Antibody mutations at the surface of ribosomal protein bS16

The starting design is an antibody Fv set against helices and a loop of bS16, a small ribosomal subunit protein from Actinomycetota. All structures and outcomes here come from computational prediction, with no binding measured.

Target: MSVKLRLTRVGKTKQPHYRIVAADTRSARDGRFLEIVGNYHPQSEPSALTVDNEKAMKWLKQGALPSDRVKKLLEISGVWAEFTASKKSK

Starting design: VH: EVQLVESGGGVVQPGGSLRLSCAASGFTFSKYMMSWIRQAPGKGLEWVSGILARNGYAYYRDSVKGRFTISRDNSRKTLYLQMNSLRAEDTAVYYCARALYEGLAQMDFAYWGQGTTVTVSS VL: DIVMTQTPLSLPVTPGEPASISCRSNQDVDELLGLTFLEWYLQKPGQSPRLLIYKVSRRASGVPDRFSGSGAGTDFTLRISRVEAEDVGVYYCMQHDPSSATFGQGTKVDIK

The predicted pose of the binder on its target:
């Protein structure tokens, strides 16, 4: 089973909210997902980003591929730097 | 009131070393990304290095990688820049800067110190 | 390598008149879901830089409403609707991502 980390939009057109989800690569974009790993509210002030580090690291270590946008969010949260460091220490 | 105060600048010969400090007060230091920015005499601003609040991971401009080390001591509320193998082109005023919002790797530098001067000359 | 180019590099102004500074990048400035990471700073003579504008158009705390920012993609503008004597100094644009930041070369604003 191949897993990706992707965004699912859930908010208003002018106030978009996103979930970061782990999903089977074969699932439709708006279909079922396996787990919510974070939330992002870009238009709030301050912008709000929450990433569950334990869940995100779990999926990344199992080989889940983040979309380009999710990777940027993981970089902003610091999780990507932590994941990259954990690969080197293996 | 947020305050950042740099120190440790001075005159040093090429190949020498200096350690800069930035004392922080008026905010929860451990929650903010911090950066060093420099300005050579008569020149513009140049980002040098940044350190995340989370896990303390560090980023550097290419020209200082391997020579400079950014670090932080959250208990002392102090940011450091260890500068080794200094070159003439490192001559600048060095500013400590804090991000606008806590917890994120975003470099909107809302607060700046007064700067400390590093001169590399023979 | 992203490069930020400001024009003009020197801008003589008359108090009371509008002024504009252009900032152009050689690549699209980093963007995430409608947010573009581009800032403007002012460094007054003898002072440390001050954040004026962040995320293209948001004014930082305490910045007068005569300052505004706009733009998208590779082209960004800082506008001063009515210049005051206290606005002299060097203006810098800056783009950033989580791992780096790049400043423009600066625009020196002086009173004629």
């Amino acid at each position: 089973m191949s897993v990706k980390l992707r965004l699912t939009r859930v908010g208003k057109t002018k106030q978009p909210h996103y979930r970061i989800v782990a999903a089977d690569t074969r699932s439709a974009r708006d279909g079922r997902f396996l787990e919510i790993v974070g939330n992002y509210h870009p238009q709030s002030e301050p912008s709000a980003l929450t990433v569950d580090n334990e869940k995100a690291m779990k999926w990344l270590k199992q080989g889940a591929l983040p979309s380009d946008r999710v990777k940027k969010l993981l970089e902003i949260s610091g999780v990507w730097a932590e994941f990259t460091a954990s690969k080197k220490s293996k | 009131e947020v305050q950042l105060v740099e120190s440790g600048g001075g005159v040093v010969q090429p190949g020498g070393s200096l350690r800069l400090s930035c004392a922080a007060s008026g905010f929860t230091f451990s929650k903010y990304m911090m950066s060093w920015i420099r300005q050579a005499p008569g020149k513009g601003l140049e980002w040098v290095s940044g350190i995340l609040a989370r896990n303390g991971y560090a980023y550097y401009r290419d020209s200082v990688k391997g020579r400079f080390t950014i670090s932080r001591d959250n208990s002392r509320k102090t940011l450091y820049l260890q500068m080794n193998s200094l070159r003439a082109e490192d001559t600048a005023v060095y500013y400590c800067a804090r991000a606008l919002y806590e917890g994120l790797a975003q470099m909107d530098f809302a607060y700046w110190g007064q700067g400390t001067t590093v001169t590399v000359s023979s | 390598d992203i490069v930020m180019t400001q024009t003009p590099l020197s801008l003589p102004v008359t108090p009371g008149e509008p002024a504009s500074i252009s900032c152009r990048s050689n690549q699209d400035v980093d963007e995430l879901l409608g947010l573009t990471f581009l800032e403007w700073y002012l460094q007054k003579p003898g002072q440390s830089p001050r954040l004026l504008i962040y995320k293209v158009s948001r004014r930082a705390s305490g910045v007068p409403d005569r300052f505004s920012g706009s733009g998208a993609g590779t082209d960004f503008t800082l506008r001063i609707s009515r210049v005051e004597a206290e606005d002299v100094g060097v203006y810098y644009c800056m783009q950033h991502d989580p791992s780096s930041a790049t400043f423009g070369q600066g625009t020196k604003v002086d009173i004629k």

Numbering runs sequentially along each chain. Light-chain Leu32 and Leu33, in CDR-L1, rest against target Tyr40 and its neighbours, while heavy-chain CDR-H3 lies over target Pro46, Leu49 and Ile76. Heavy-chain CDR-H2 reaches target Glu82, and light-chain CDR-L2 meets Glu45. Each round is compared with the reference, the best design so far.

Round 1. How should heavy-chain Leu52→Phe with light-chain Arg58→Pro rank against the reference? Prediction: far below it. Leu52 only grazes target Gly78 and Ala81, whereas Arg58 forms a salt bridge with target Glu45, which proline cannot do. The variant has no reliable pose, and neither mutation can be singled out.

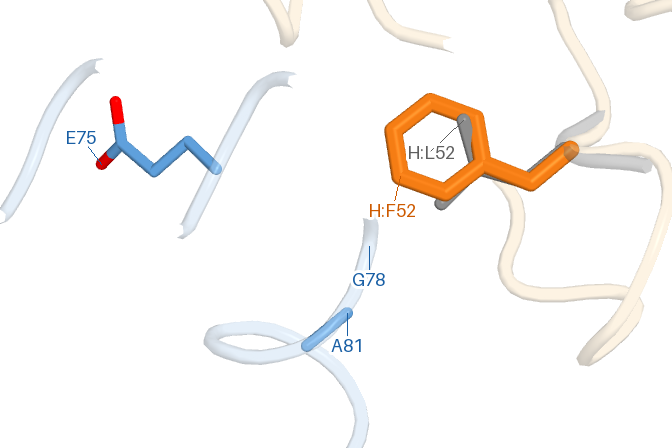
Heavy-chain Leu52→Phe, overlaid on the earlier pose, with the old side chain gray, the new orange, and target Glu75, Gly78 and Ala81 blue. These views use one predicted model apiece and draw its polar contacts as dashes; the text goes by what most predictions agree on, which may be fewer bonds.

Round 2. True or false: heavy-chain Asn55→Thr weakens predicted binding. Prediction: false; it hardly shifts. Threonine trades a hydrogen bond to target Glu82 for packing against it. Light-chain Arg58 gains hydrogen bonds elsewhere, perhaps offsetting some lost packing.

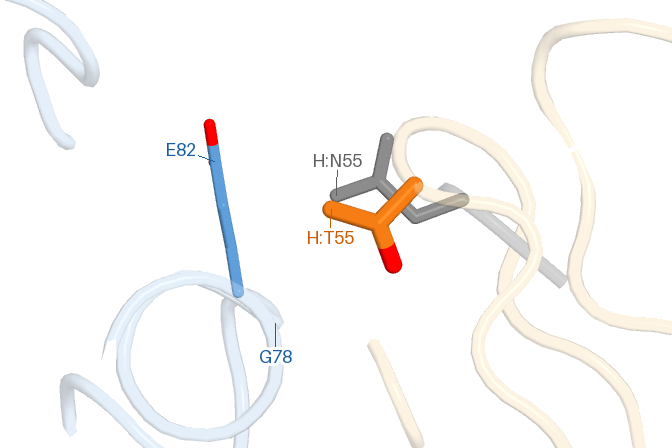
Heavy-chain Asn55→Thr near target Gly78 and Glu82.

Round 3. Is heavy-chain Asn55→Ser a tighter or looser binder in the model? Prediction: tighter, and it becomes the reference. Serine also packs against target Glu82 without the hydrogen bond, and light-chain Phe37 now reaches target Ile76. Its smaller size may help, though the local contacts do not explain its advantage over threonine.

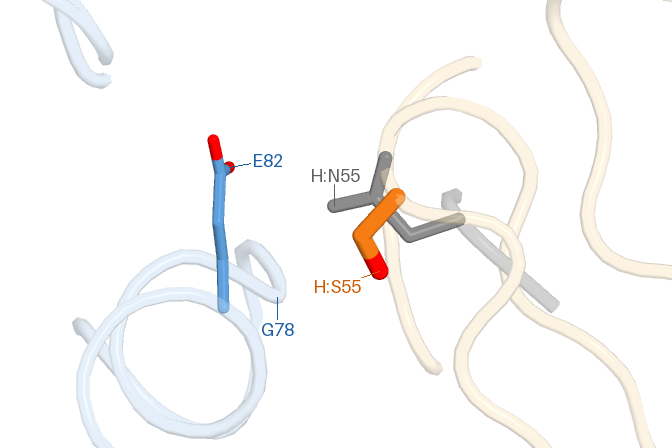
Heavy-chain Asn55→Ser near target Gly78 and Glu82.

Round 4. Where does heavy-chain Ser55→Asp and Tyr59→Phe with light-chain Arg58→Ile rank? Prediction: far below the reference, with no dependable pose. Aspartate could repel target Glu82, and isoleucine cannot reproduce arginine's bonds to target Glu45 and the Pro42 backbone. Tyr59 only brushes target Ala81 beforehand. The effects cannot be separated.

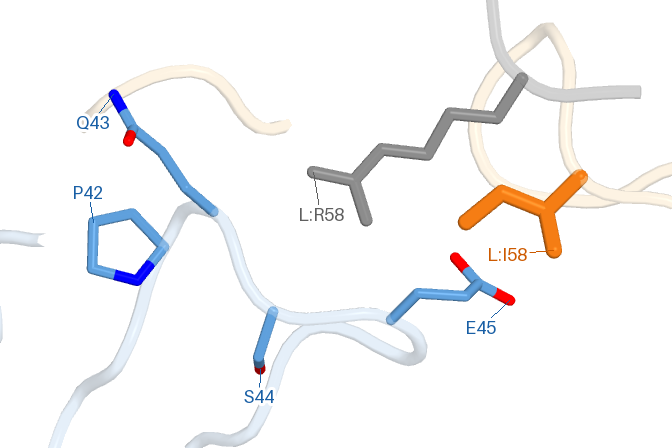
Light-chain Arg58→Ile beside target Pro42 through Glu45.

Round 5. True or false: heavy-chain Gly103→Asn weakens predicted binding. Prediction: false; it stays about the same. Both residues merely skim target Ser77, so this CDR-H3 position seems to have room to spare.

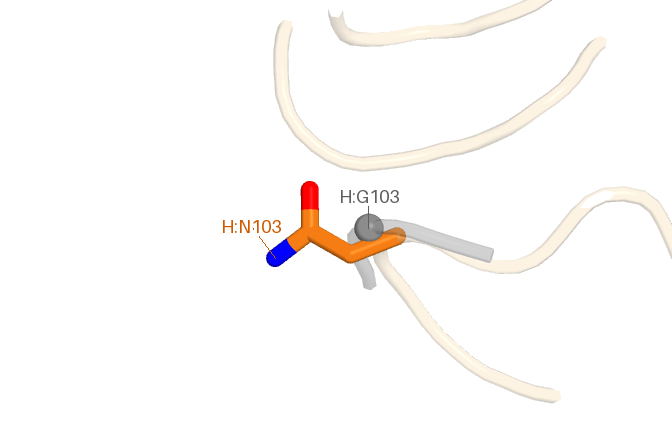
Heavy-chain Gly103→Asn, with no target residue close enough to draw.

Round 6. Do heavy-chain Arg54→Asn, Tyr101→Ser and Gly103→Ser tighten or loosen modelled binding? Prediction: they loosen it. Position 54 loses its salt bridge to target Glu82 and its packing on Asn53. Ser101 keeps contact with target Pro46 but drops the hydrogen bond to Glu45, while Ser103 stays peripheral. Losing a positive partner for an acidic patch is a plausible, unisolated cause.

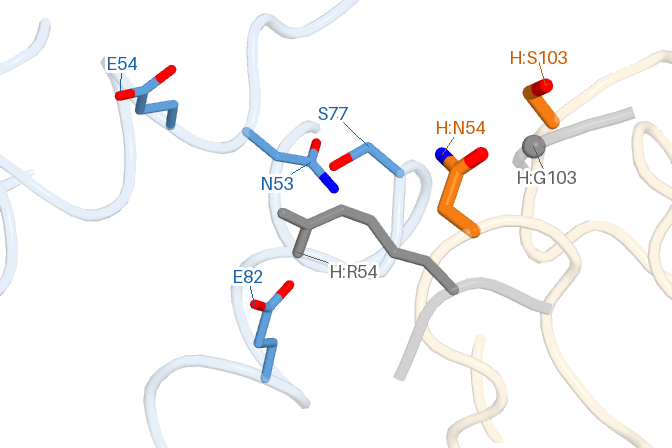
Heavy-chain Arg54→Asn and Gly103→Ser with target Asn53, Glu54, Ser77 and Glu82.

Round 7. How should light-chain Leu32→Phe rank? Prediction: level with the reference. The ring retains leucine's packing on target Tyr40, Lys72 and Leu73 and adds Arg69. Light-chain Phe37 loses target Ile76, however, which may cancel any gain.

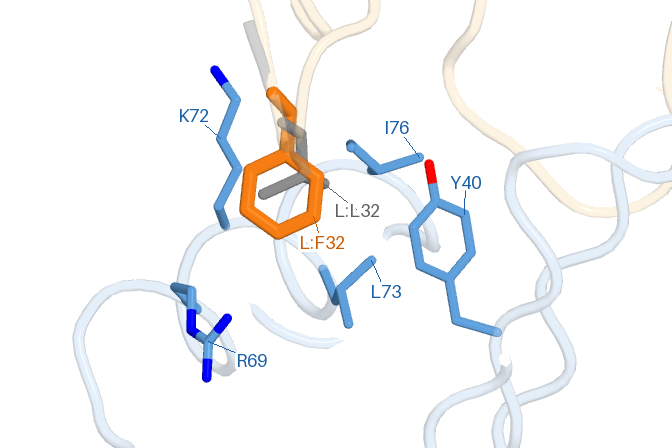
Light-chain Leu32→Phe among target Tyr40, Arg69, Lys72, Leu73 and Ile76.

Round 8. True or false: heavy-chain Tyr101→Val weakens predicted binding. Prediction: false; little changes. Valine still packs on target Pro46, suggesting that tyrosine's hydrogen bond to Glu45 is dispensable.

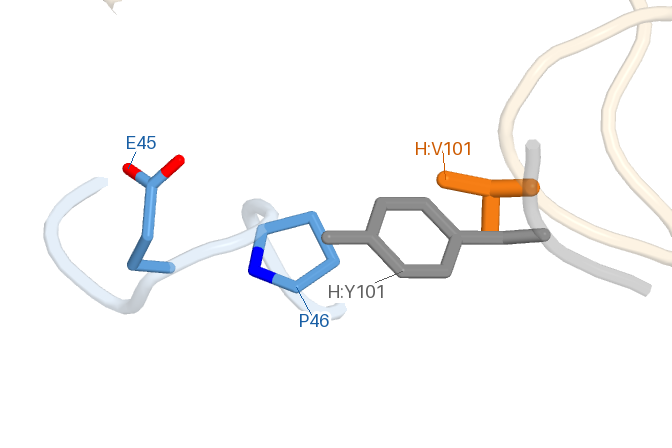
Heavy-chain Tyr101→Val beside target Glu45 and Pro46.

Round 9. Is heavy-chain Tyr101→Val with light-chain Leu32→Val tighter or looser in the model? Prediction: tighter, and both mutations enter the reference. Val32 keeps target Lys72 and Leu73 and swaps packing on Tyr40 for a backbone hydrogen bond to it. Val101 touches target Pro46 and Ser47, and heavy-chain Leu100 joins it on Pro46. Since Val101 alone is neutral, the gain appears to need Val32, by itself or in combination.

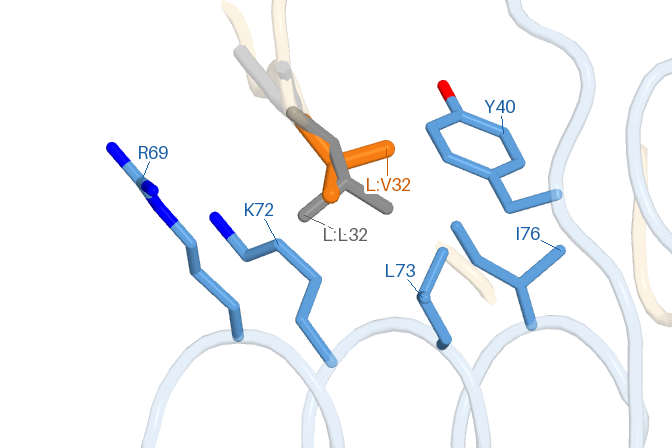
Light-chain Leu32→Val among target Tyr40, Arg69, Lys72, Leu73 and Ile76.

Round 10. Where does heavy-chain Leu104→Phe rank? Prediction: below the reference. Leucine sits against target Leu49 and Ser77; phenylalanine keeps Leu49 but otherwise meets Ala48 and Ile76. Heavy-chain Arg54 loses its salt bridge to target Glu82, and packing on target Pro46 and Ser47 thins, so the bulkier ring may push neighbouring loops out of place.

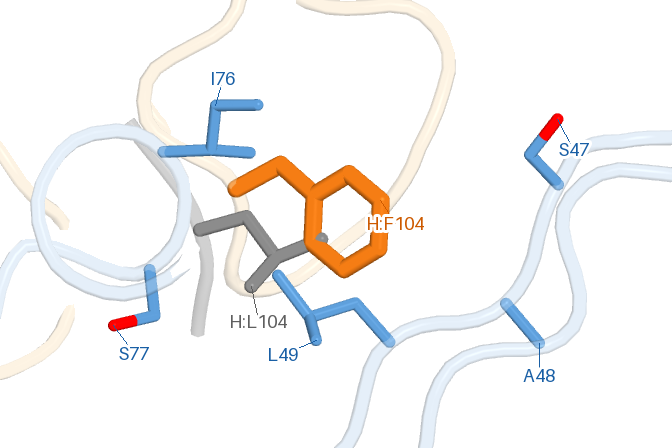
Heavy-chain Leu104→Phe with target Ser47, Ala48, Leu49, Ile76 and Ser77.

Round 11. True or false: heavy-chain Leu52→Tyr with light-chain Arg58→Gln weakens predicted binding. Prediction: true, by a wide margin. Tyr52 adds target Ala81 to its Gly78 contact. Neutral Gln58 still touches target Glu45 but loses the salt bridge and the hydrogen bonds to the Pro42 and Ser44 backbone. Arginine's removal is the likelier cause, although the ring at 52 may contribute.

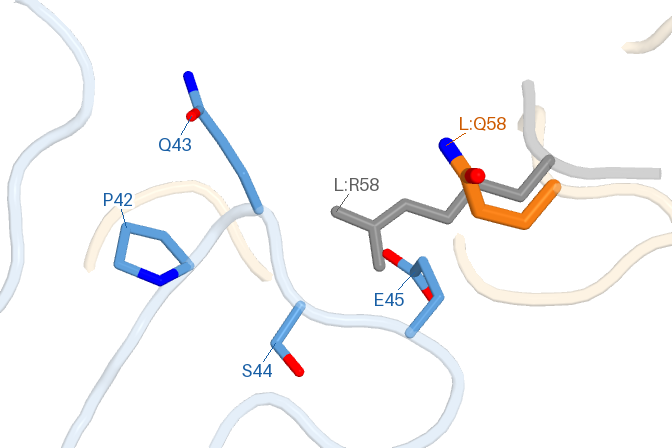
Light-chain Arg58→Gln beside target Pro42 through Glu45.

Round 12. Does light-chain Glu31→Asp tighten or loosen modelled binding? Prediction: neither. The shorter acid packs against target Lys72, which glutamate only grazes, but forms no salt bridge, and the closer contact seems to matter little.

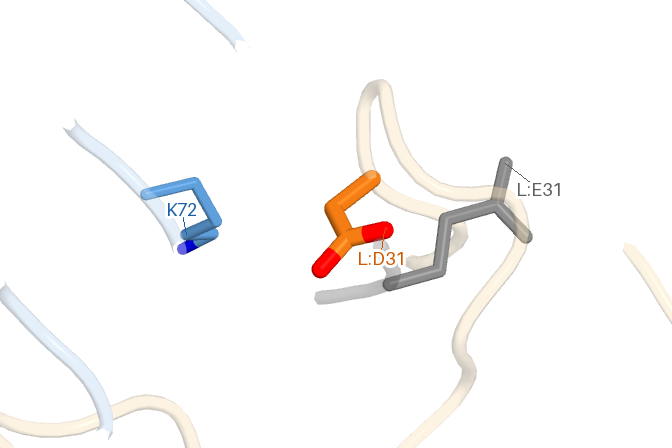
Light-chain Glu31→Asp near target Lys72.

Round 13. How should heavy-chain Tyr57→Lys and Val101→Leu with light-chain Val32→Thr rank? Prediction: far below the reference. Lys57 keeps target Ala81 but loses Ala85, while Leu101 preserves valine's contacts. Thr32 gives up target Leu73 and the Tyr40 hydrogen bond, touching Lys72 and Ile76 instead; light-chain Leu33 picks up both lost interactions. Polar groups at two hydrophobic contacts may be costly, but their shares are unknown.

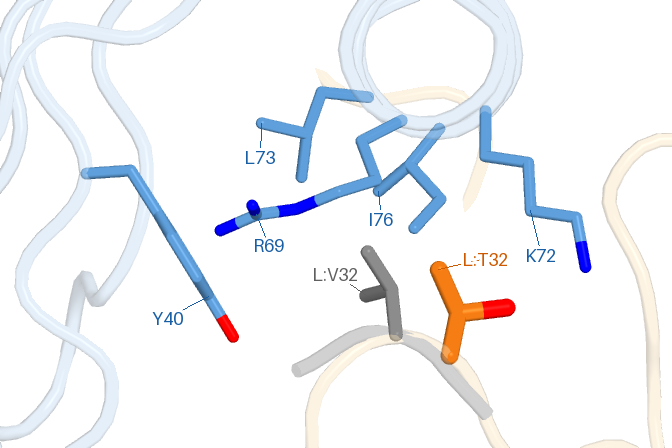
Light-chain Val32→Thr among target Tyr40, Arg69, Lys72, Leu73 and Ile76.

Round 14. True or false: light-chain Asp30→Trp weakens predicted binding. Prediction: false; it is essentially unchanged. The salt bridge to target Lys72 gives way to packing on Lys72 and Ile76, apparently an even exchange.

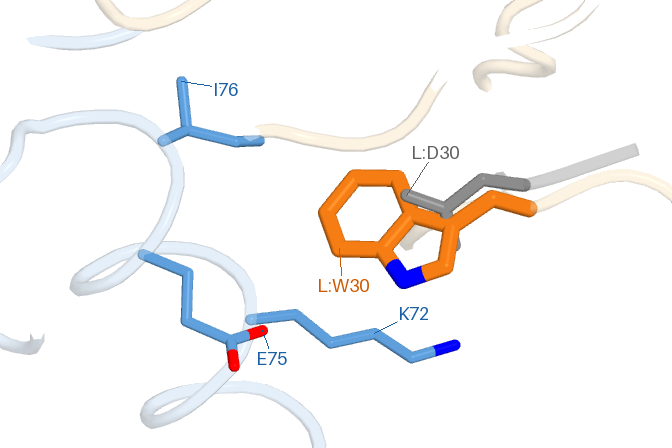
Light-chain Asp30→Trp with target Lys72, Glu75 and Ile76.

Round 15. Is heavy-chain Val101→Arg with light-chain Val32→Gly and Leu35→Phe tighter or looser in the model? Prediction: looser. Arg101 gains a hydrogen bond to the target Pro46 backbone but loses Ser47. Phe35 stays on target Tyr40 and exchanges Pro42 for Ala48 and Ile76. Gly32 makes no lasting contact, and emptying that site beside target Leu73 plausibly hurts, though it is not tested alone.

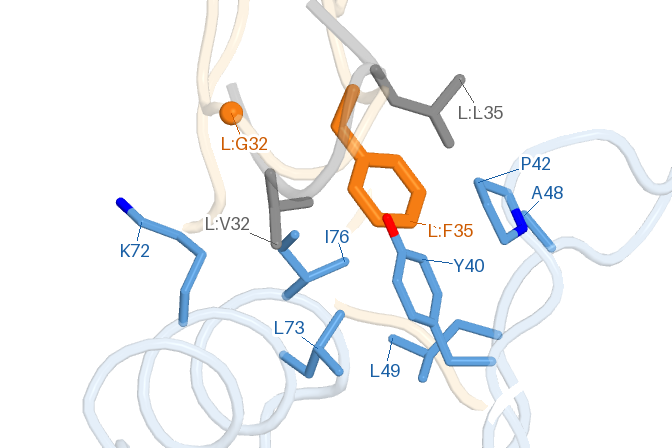
Light-chain Leu35→Phe and Val32→Gly with target Tyr40, Pro42, Ala48, Leu49, Lys72, Leu73 and Ile76.

Round 16. Where does heavy-chain Gly103→Asn and Asp108→Glu with light-chain Val32→Phe rank? Prediction: above the reference, and all three are kept. Phe32 retains valine's backbone hydrogen bond and packing while adding packing on target Tyr40 and Arg69. Asn103 still only skims target Ser77, and neither acid at 108 holds a contact. Fuller packing is a reasonable explanation, but Phe32 and Asn103 are each neutral in an earlier background, so the credit belongs to the combination.

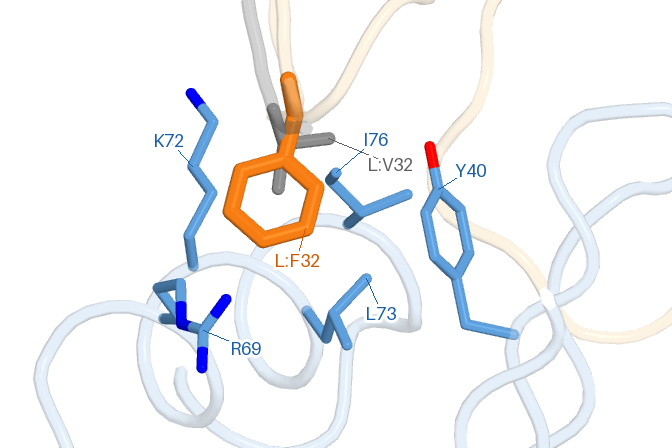
Light-chain Val32→Phe among target Tyr40, Arg69, Lys72, Leu73 and Ile76.

The best design overall is that of round 16, carrying heavy-chain Asn55→Ser, Tyr101→Val, Gly103→Asn and Asp108→Glu, plus light-chain Leu32→Phe. It is predicted to bind far better than the start, with moderate confidence in its interface.

Final design: VH: EVQLVESGGGVVQPGGSLRLSCAASGFTFSKYMMSWIRQAPGKGLEWVSGILARSGYAYYRDSVKGRFTISRDNSRKTLYLQMNSLRAEDTAVYYCARALVENLAQMEFAYWGQGTTVTVSS VL: DIVMTQTPLSLPVTPGEPASISCRSNQDVDEFLGLTFLEWYLQKPGQSPRLLIYKVSRRASGVPDRFSGSGAGTDFTLRISRVEAEDVGVYYCMQHDPSSATFGQGTKVDIK

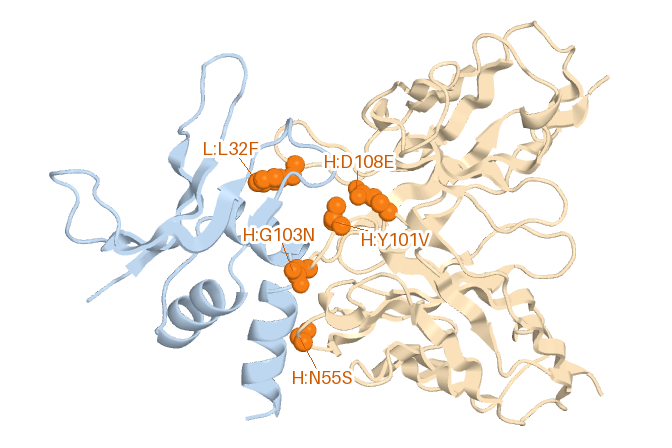
The final complex, target pale blue and binder pale orange, with side chains that differ from the start as orange spheres.

What does this target want from a binder? The predictions favor a hydrophobic side chain at light-chain 32, against target Tyr40, Lys72 and Leu73, with a backbone hydrogen bond to Tyr40 and leucines at light-chain 33 and 35 alongside. They favor arginine at light-chain 58 for target Glu45 and the adjoining backbone: every variant without it ranks far lower, though each has other mutations too.

On the heavy chain, they favor a small serine at 55 beside target Glu82, and leucine rather than phenylalanine at 104 against Leu49. Valine suffices at 101 on target Pro46. The best design also retains heavy-chain Arg54, Tyr57 and the Ala105 backbone bond to target Ile76. Light-chain 30 and 31 and heavy-chain 103 tolerate the single changes tried. On the weaker evidence of combined mutations, the predictions argue against glycine or threonine at light-chain 32, and against aromatics at heavy-chain 52, aspartate at 55 and lysine at 57.